The target is a PRD domain-containing protein from Atopobiaceae, and the sequence shown may be just one domain of it. The site is a largely helical surface where a hydrophobic patch lies between charged and polar side chains. The binder is a nanobody, numbered sequentially along its chain rather than by an antibody convention. Every structure and binding outcome here is computed, not measured.

Target sequence: MERDELDERIEVLRSCGFVDDAQARELEGMAEALVRECGVSRESEVLATLVTHVAAALRRVREGEPITPLAPETLQDVRESPVYEEALRIQRELLDIISTELPDAEKDFVLVHVGGLLLSQANE

Starting nanobody: QVQLQESGGGLVQSGGSLRLSCAASRNLNDLLWAGWYRQAPGNQRELVASITSGGSTDYVDSVKGRFTISRDIAENTVYLQMNSLNPEDTAVYYCKGFFREGGDPNFYWGKGTQVTVSS

Folding the sequences together gives this model.
């Protein structure tokens, strides 16, 4: 088992029944898109956390378990962020990779995580 | 928040046995998956054994038949029984656990325990 840690995490999520084989490939594609679009390392803990969150969201959708929506203040903070427009574009790309339709509350969590990734890379 | 603490490492002669323990601060009924990793000097950390909540196990080829992962829910502990040890097994061994929580599930690492196999 000589995989990078992100590939291993996706396999663990599959083995635990959070995702099936097709969804695992979608998560791999999502991770590749985030590395490309955000310039984040594959070793990033924030990236790994987002992958785990989306896997959990896919399980919640499959099992009919809605997530509590984000507080309006949190969403407003994201909308006021300097990375908002870029985060929204990337969020749409990720949602196109994931074949399962996520509820709006889950889409909002994805948006917040993408914003966080972009802010973690925004420095000089 | 889950804390994992390994114990049972040490110095052992080639051919010997050790049992590693990974004590969890949280009930193992919440454990979805656990793994034992090892890292020898100059190498990447590698997963050597894993167990799911359903009891399915998996092993890397180099340890099959010699290592056994198990868990004891009453003790809140994950074990790695290591038999027929050889010097190539020398490494720091880490426990990793994947636990369900009130929100998203999370992964947690132990701090590691040294295993040294002398020839």

In the starting model, the nanobody's CDR1 places Leu32 against target Phe18 and Trp33 against target Val12 and Cys16, while framework Tyr37 hydrogen bonds to target Glu8. From CDR3, Phe98, Pro105 and Phe107 pack against the target, Asp104 meets target His53 and Arg60, and Lys96 lies near the like-charged target Arg9. Each variant carries substitutions in the nanobody and is compared with the baseline, the best design up to that point.

For binding to the target, is the L32I and P105L variant an upgrade or a downgrade?

Prediction: A large downgrade. Leu32 in CDR1 and Pro105 in CDR3 both rest on target Phe18 in the baseline, and with both replaced, no reliable complex emerges. The new residues are still hydrophobic, so shape may matter here, but this variant cannot separate their effects.

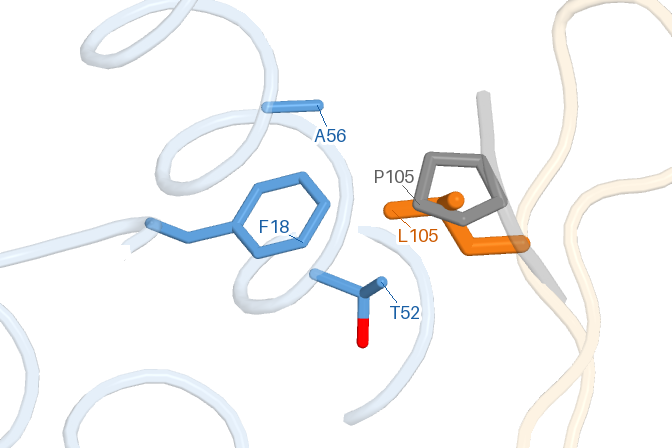
P105L beside target Phe18, Thr52 and Ala56, with the old side chain in gray, the new one in orange and target residues in blue. Only one of the repeated predictions is pictured each time, with dashes for its possible hydrogen bonds; the text counts only contacts that most of the models share.

What happens to binding in the P105L variant?

Prediction: It likely drops sharply. Even with Leu32 intact, replacing the proline that touches target Phe18 leaves the nanobody without a dependable placement. Proline's ring restricts the backbone, so the larger, more flexible leucine may unsettle CDR3.

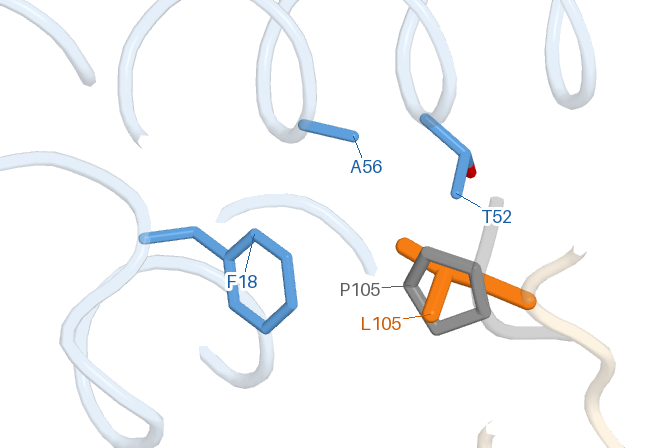
P105L with target Phe18, Thr52 and Ala56.

True or false: the D104T variant binds the target less tightly than the baseline does.

Prediction: True, and by a wide margin. Asp104 in CDR3 packs against target His53, hydrogen bonds to it and forms a salt bridge with target Arg60. Threonine keeps the His53 contacts and adds packing on target Thr52, but it has no charge to pair with Arg60. A new hydrogen bond from the nanobody's Gly103 backbone to Arg60 apparently cannot compensate.

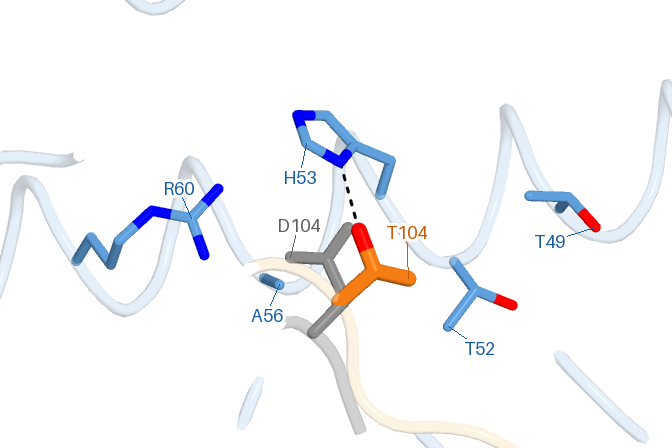
D104T with target Thr49, Thr52, His53, Ala56 and Arg60.

Is the W33Q and D104N variant a stronger or weaker binder than the baseline?

Prediction: Much weaker. In CDR1, Gln33 keeps tryptophan's contact with target Val12 but loses Cys16. Asn104, similar in shape to aspartate but neutral, only grazes target His53, Ala56 and Arg60, giving up both the hydrogen bond and the salt bridge. Either the smaller hydrophobic surface or the missing charge could be responsible.

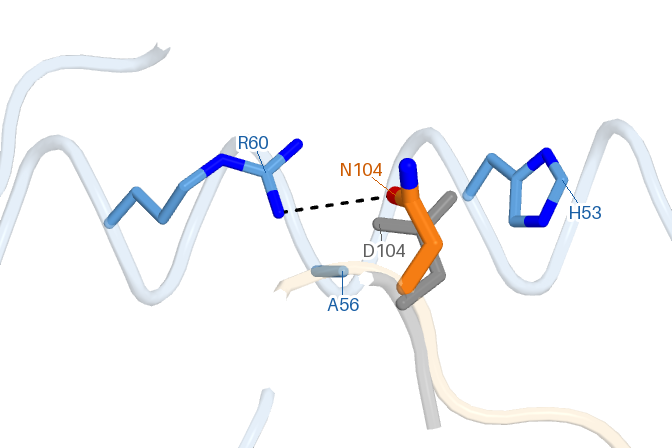
D104N with target His53, Ala56 and Arg60.

Does the F98I variant count as an upgrade or a downgrade for binding?

Prediction: A steep downgrade. Phe98 in CDR3 spreads across target Leu13, Cys16, Phe18 and Thr52, whereas isoleucine merely brushes Val12 and Cys16. The nanobody's Phe107 also loses contact with target Val12. Isoleucine branches right next to the backbone, which may make it an awkward fit for this hydrophobic patch.

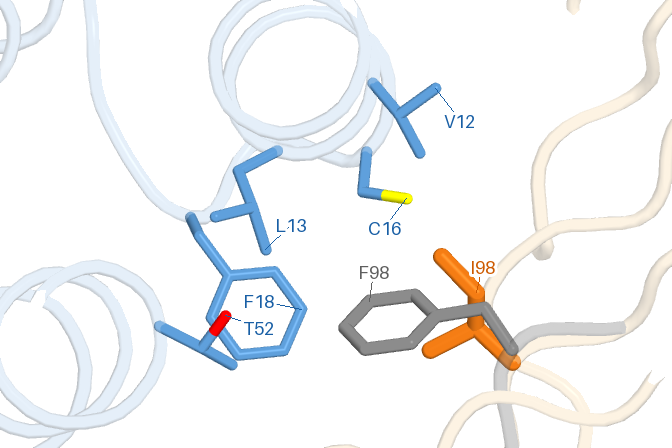
F98I with target Val12, Leu13, Cys16, Phe18 and Thr52.

What happens to binding in the D104G variant?

Prediction: It likely falls a long way. Glycine removes the side chain that engages target His53 and Arg60, and no convincing bound arrangement remains. Added loop flexibility may contribute, but threonine, asparagine and glycine all lack the negative charge, which points to the salt bridge as an anchor.

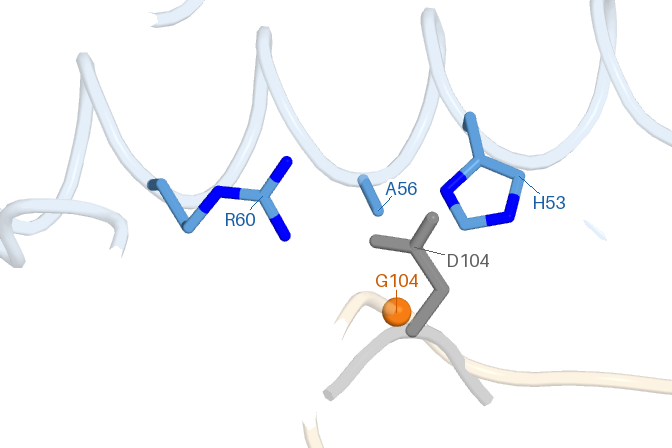
D104G with target His53, Ala56 and Arg60.

True or false: the N29S and F98L variant binds less tightly than the baseline.

Prediction: False; it binds more tightly. Position 29 in CDR1 makes no lasting target contact as either asparagine or serine. Leu98 only lightly touches target Val12, Leu13 and Cys16, but new packing appears elsewhere: the nanobody's own Thr52 meets target Ser15, and its Pro105 reaches target Thr52. A smaller residue at 98 may let the surfaces settle differently, although the contacts do not clearly explain the gain and neither substitution can take sole credit. Both carry forward into the new baseline.

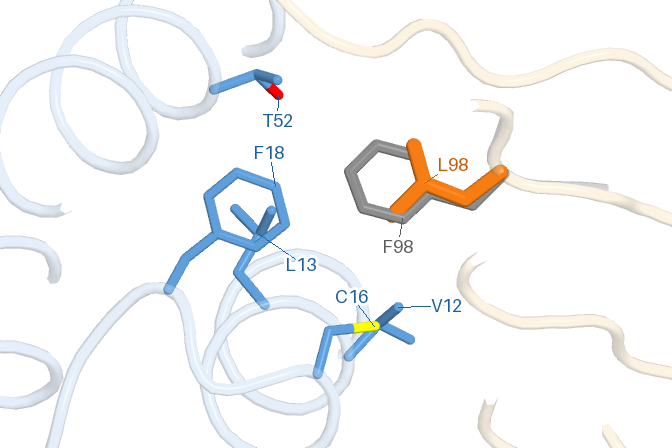
F98L with target Val12, Leu13, Cys16, Phe18 and Thr52.

Is the G103N variant a stronger or weaker binder than the baseline?

Prediction: Stronger. In the baseline, Gly103 in CDR3 hydrogen bonds to target Arg60 through its backbone. Asparagine keeps that bond and adds packing against Ile67, in a target loop. The neighboring Asp104 gains contact with target Ala56, while the nanobody's Thr52 leaves target Ser15. The benefit plausibly comes from having a side chain that reaches surface glycine cannot. G103N joins the baseline.

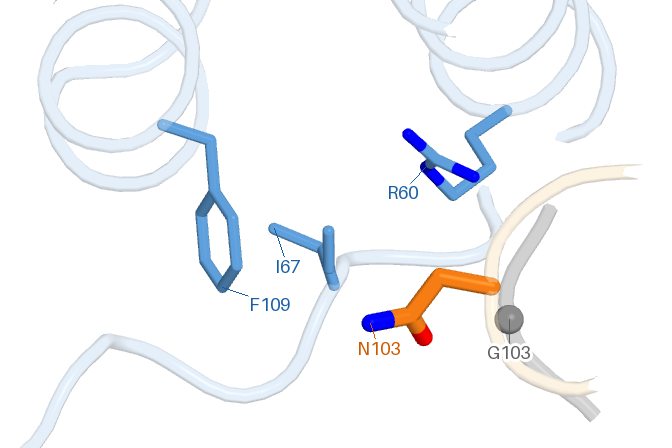
G103N with target Arg60, Ile67 and Phe109.

For binding, is the W33V and N103Y variant an upgrade or a downgrade?

Prediction: A major downgrade. Trp33 covers target Val12 and Cys16 in the baseline, and Asn103 touches target Arg60 and Ile67. With a much smaller residue at the first position and a much larger one at the second, the model finds no trustworthy binding mode. This variant alone cannot show which change is responsible.

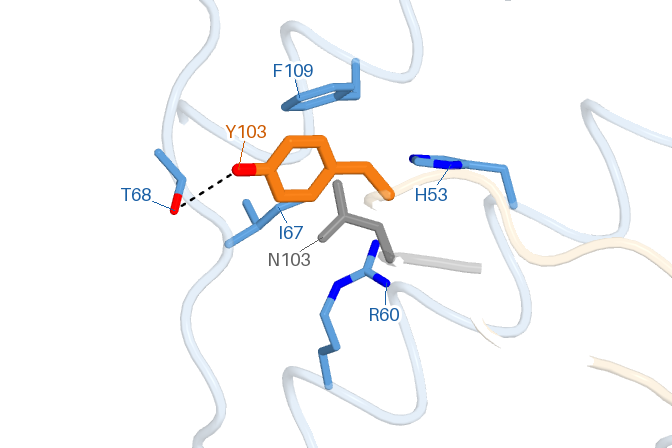
N103Y with target His53, Arg60, Ile67, Thr68 and Phe109.

What happens to binding in the F107Y variant?

Prediction: It likely goes down. Phe107 in CDR3 lies against target Arg9 and Val12, and tyrosine keeps only Arg9. The nanobody's Thr52 regains target Ser15, but its Asp104 loses target Ala56 and its Arg100 comes near target Arg59, a like charge. The added hydroxyl may shift the ring away from the nonpolar valine.

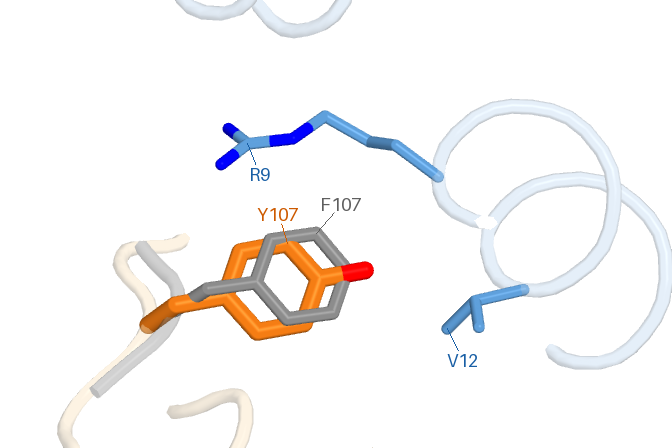
F107Y with target Arg9 and Val12.

True or false: the P105V variant binds less tightly than the baseline.

Prediction: True, its binding is weaker. Pro105 now packs on target Phe18 and Thr52. Valine keeps Phe18 and makes a backbone hydrogen bond to Thr52, and the nanobody's Lys96 gains a salt bridge with target Glu5. However, Asp104 loses its Arg60 salt bridge and its Ala56 contact, and the nanobody's Arg100 approaches target Arg59. This suggests that proline helps hold the adjacent aspartate in position.

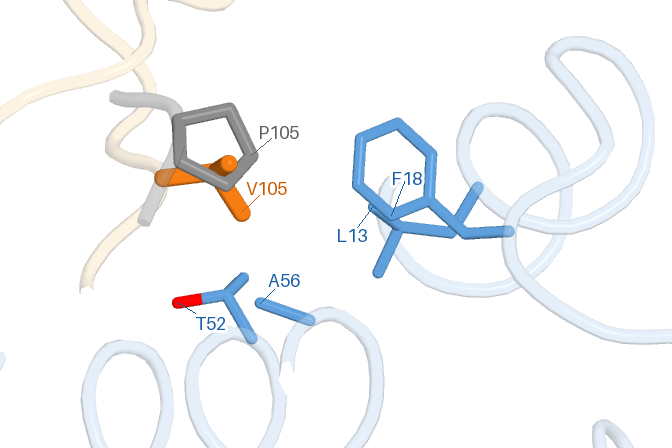
P105V with target Leu13, Phe18, Thr52 and Ala56.

Is the W33R and P105F variant a stronger or weaker binder than the baseline?

Prediction: Far weaker, with no credible model of the complex. Arginine brings a charge to the position facing the nonpolar target Val12 and Cys16, while phenylalanine replaces the compact proline beside target Phe18 and Thr52. Either could disrupt the fit.

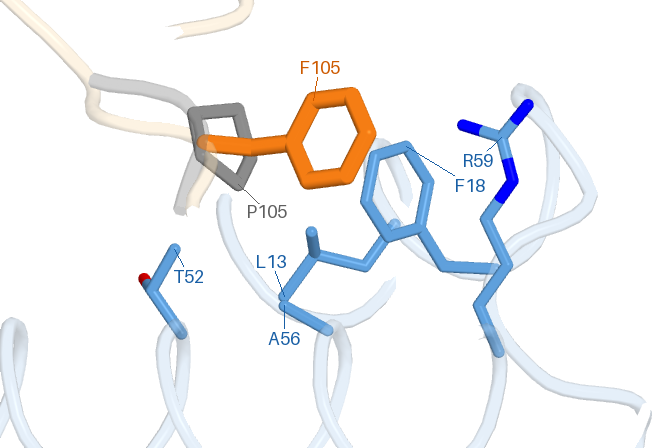
P105F with target Leu13, Phe18, Thr52, Ala56 and Arg59.

Is the L98F and F107L variant an upgrade or a downgrade for binding?

Prediction: A large downgrade. The restored Phe98 packs on target Val12, Leu13 and Cys16, which leucine only skims, while Leu107 keeps target Arg9 but loses Val12. Fuller contact at 98 therefore does not guarantee a better design. The lost Val12 contact echoes F107Y, though the two substitutions cannot be disentangled here.

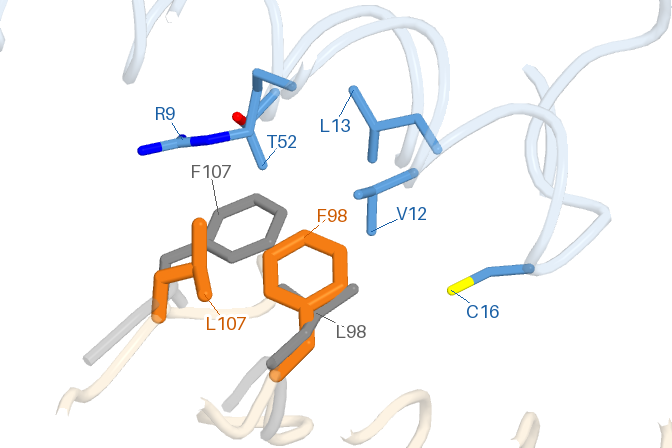
L98F and F107L with target Arg9, Val12, Leu13, Cys16 and Thr52.

What happens to binding in the P105Y variant?

Prediction: It likely declines. Tyrosine keeps proline's contact with target Phe18 and trades Thr52 for Ala56, and the nanobody's Leu98 now reaches Phe18 too. Yet Asp104 loses its packing on target His53 and Ala56, along with the Arg60 salt bridge. As with valine, the cost seems to fall on the residue next door.

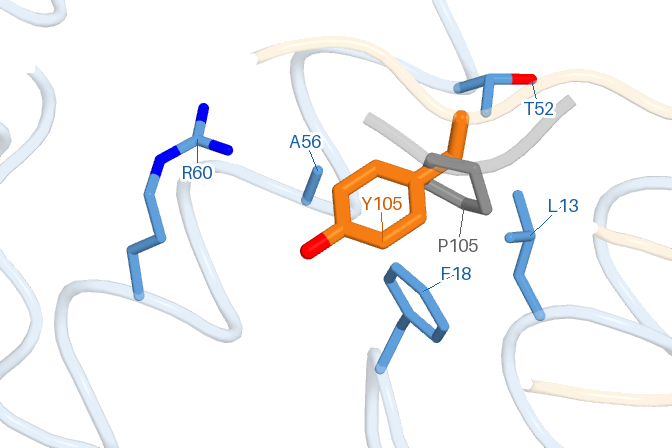
P105Y with target Leu13, Phe18, Thr52, Ala56 and Arg60.

True or false: the L32N and L98Y variant binds less tightly than the baseline.

Prediction: True, far less tightly, and its position on the target cannot be assigned with confidence. Asparagine replaces the leucine against target Phe18, and tyrosine adds bulk and a hydroxyl where Leu98 skims target Val12, Leu13 and Cys16. Both bring polar groups to a hydrophobic patch, so either may be the cause.

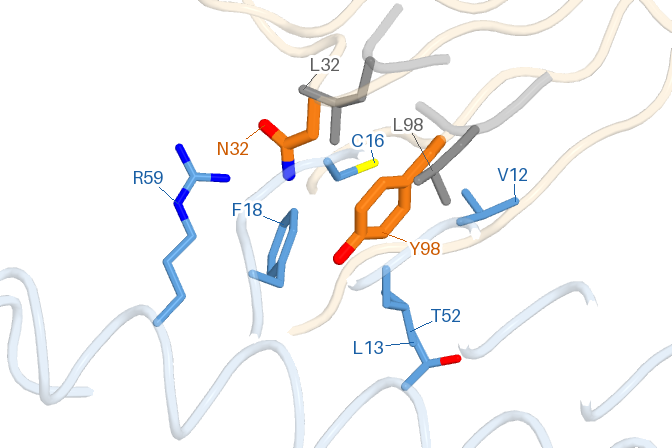
L98Y and L32N with target Val12, Leu13, Cys16, Phe18, Thr52 and Arg59.

Is the N103Q variant a stronger or weaker binder than the baseline?

Prediction: Neither; it is about on par. Glutamine keeps the backbone bond to target Arg60 and the packing on Ile67. Its extra length also reaches target Thr68, packing against it and hydrogen bonding to its backbone, while Asp104 loses target Ala56. The new bond may gain little over one made with water. The baseline keeps Asn103.

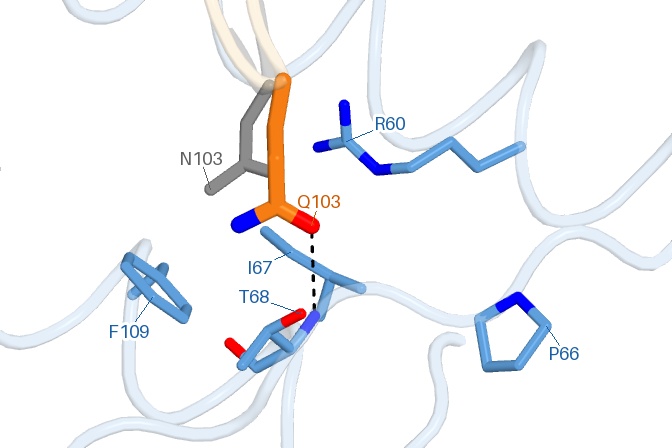
N103Q with target Arg60, Pro66, Ile67, Thr68 and Phe109.

For binding, is the N103Y variant an upgrade or a downgrade?

Prediction: Neither; a sideways move, so Asn103 stays. Tyrosine preserves the target Arg60 and Ile67 contacts, packs on target Thr68 and hydrogen bonds to both its backbone and side chain. Asp104 again loses target Ala56. Since tyrosine is tolerated alone, W33V is the likely source of the large loss when the two are combined.

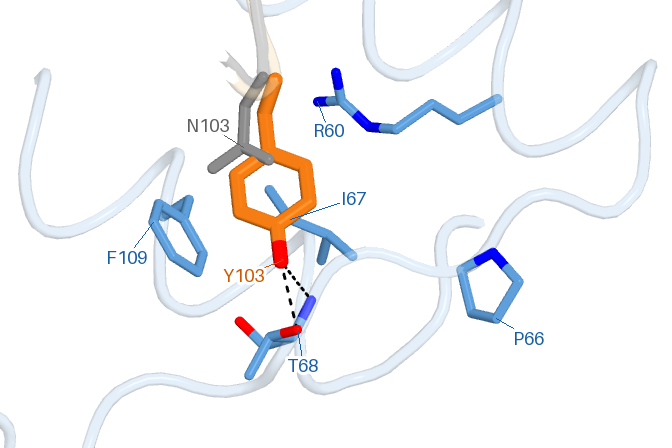
N103Y with target Arg60, Pro66, Ile67, Thr68 and Phe109.

What happens to binding in the L98I variant?

Prediction: It likely falls steeply. Isoleucine packs on target Val12 but gives up leucine's light touches on Leu13 and Cys16. The nanobody's Phe107 loses Val12, just as in F98I, and Asp104 loses target Ala56. Because leucine and isoleucine are isomers, the branch next to the backbone is the probable problem.

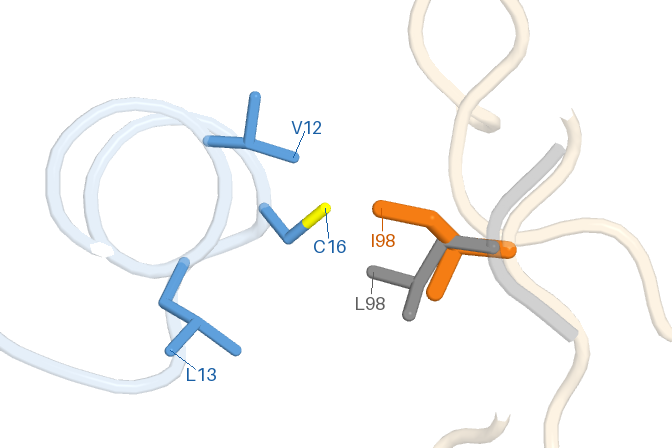
L98I with target Val12, Leu13 and Cys16.

The best design overall carries N29S, F98L and G103N. It is predicted to bind far better than the starting nanobody, and its interface is modelled with confidence.

Final nanobody: QVQLQESGGGLVQSGGSLRLSCAASRNLSDLLWAGWYRQAPGNQRELVASITSGGSTDYVDSVKGRFTISRDIAENTVYLQMNSLNPEDTAVYYCKGLFREGNDPNFYWGKGTQVTVSS

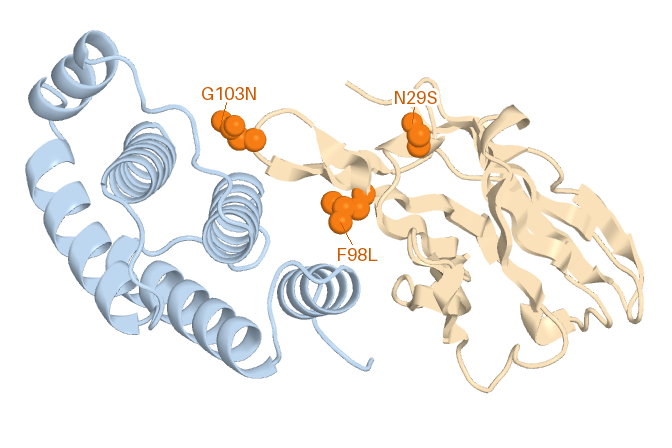
The whole final complex, with the target in pale blue, the nanobody in pale orange and side chains that differ from the start as orange spheres.

Against this target, the predictions favor well-shaped nonpolar side chains over the patch formed by its Val12, Leu13, Cys16 and Phe18. On the nanobody, that means keeping Trp33 and Phe107 against Val12 and using leucine at 98, though its advantage over phenylalanine is seen only together with N29S. Leu32 against target Phe18 also seems worth keeping, but it is never changed alone. Framework Tyr37 retains its hydrogen bond to target Glu8, and its importance is untested.

Beside that patch, the predictions favor a negatively charged Asp104 for target His53 and Arg60, followed by Pro105, which packs on target Phe18 and Thr52 and appears to steady the loop. Position 103 is more forgiving: asparagine, glutamine and tyrosine all reach target Ile67 and fare similarly. The changes they argue against are removing the charge at 104, replacing Pro105, putting isoleucine at 98, shrinking Trp33 and adding a hydroxyl to Phe107. New contacts elsewhere do not appear to repay the loss of the Arg60 salt bridge or the packing on Val12.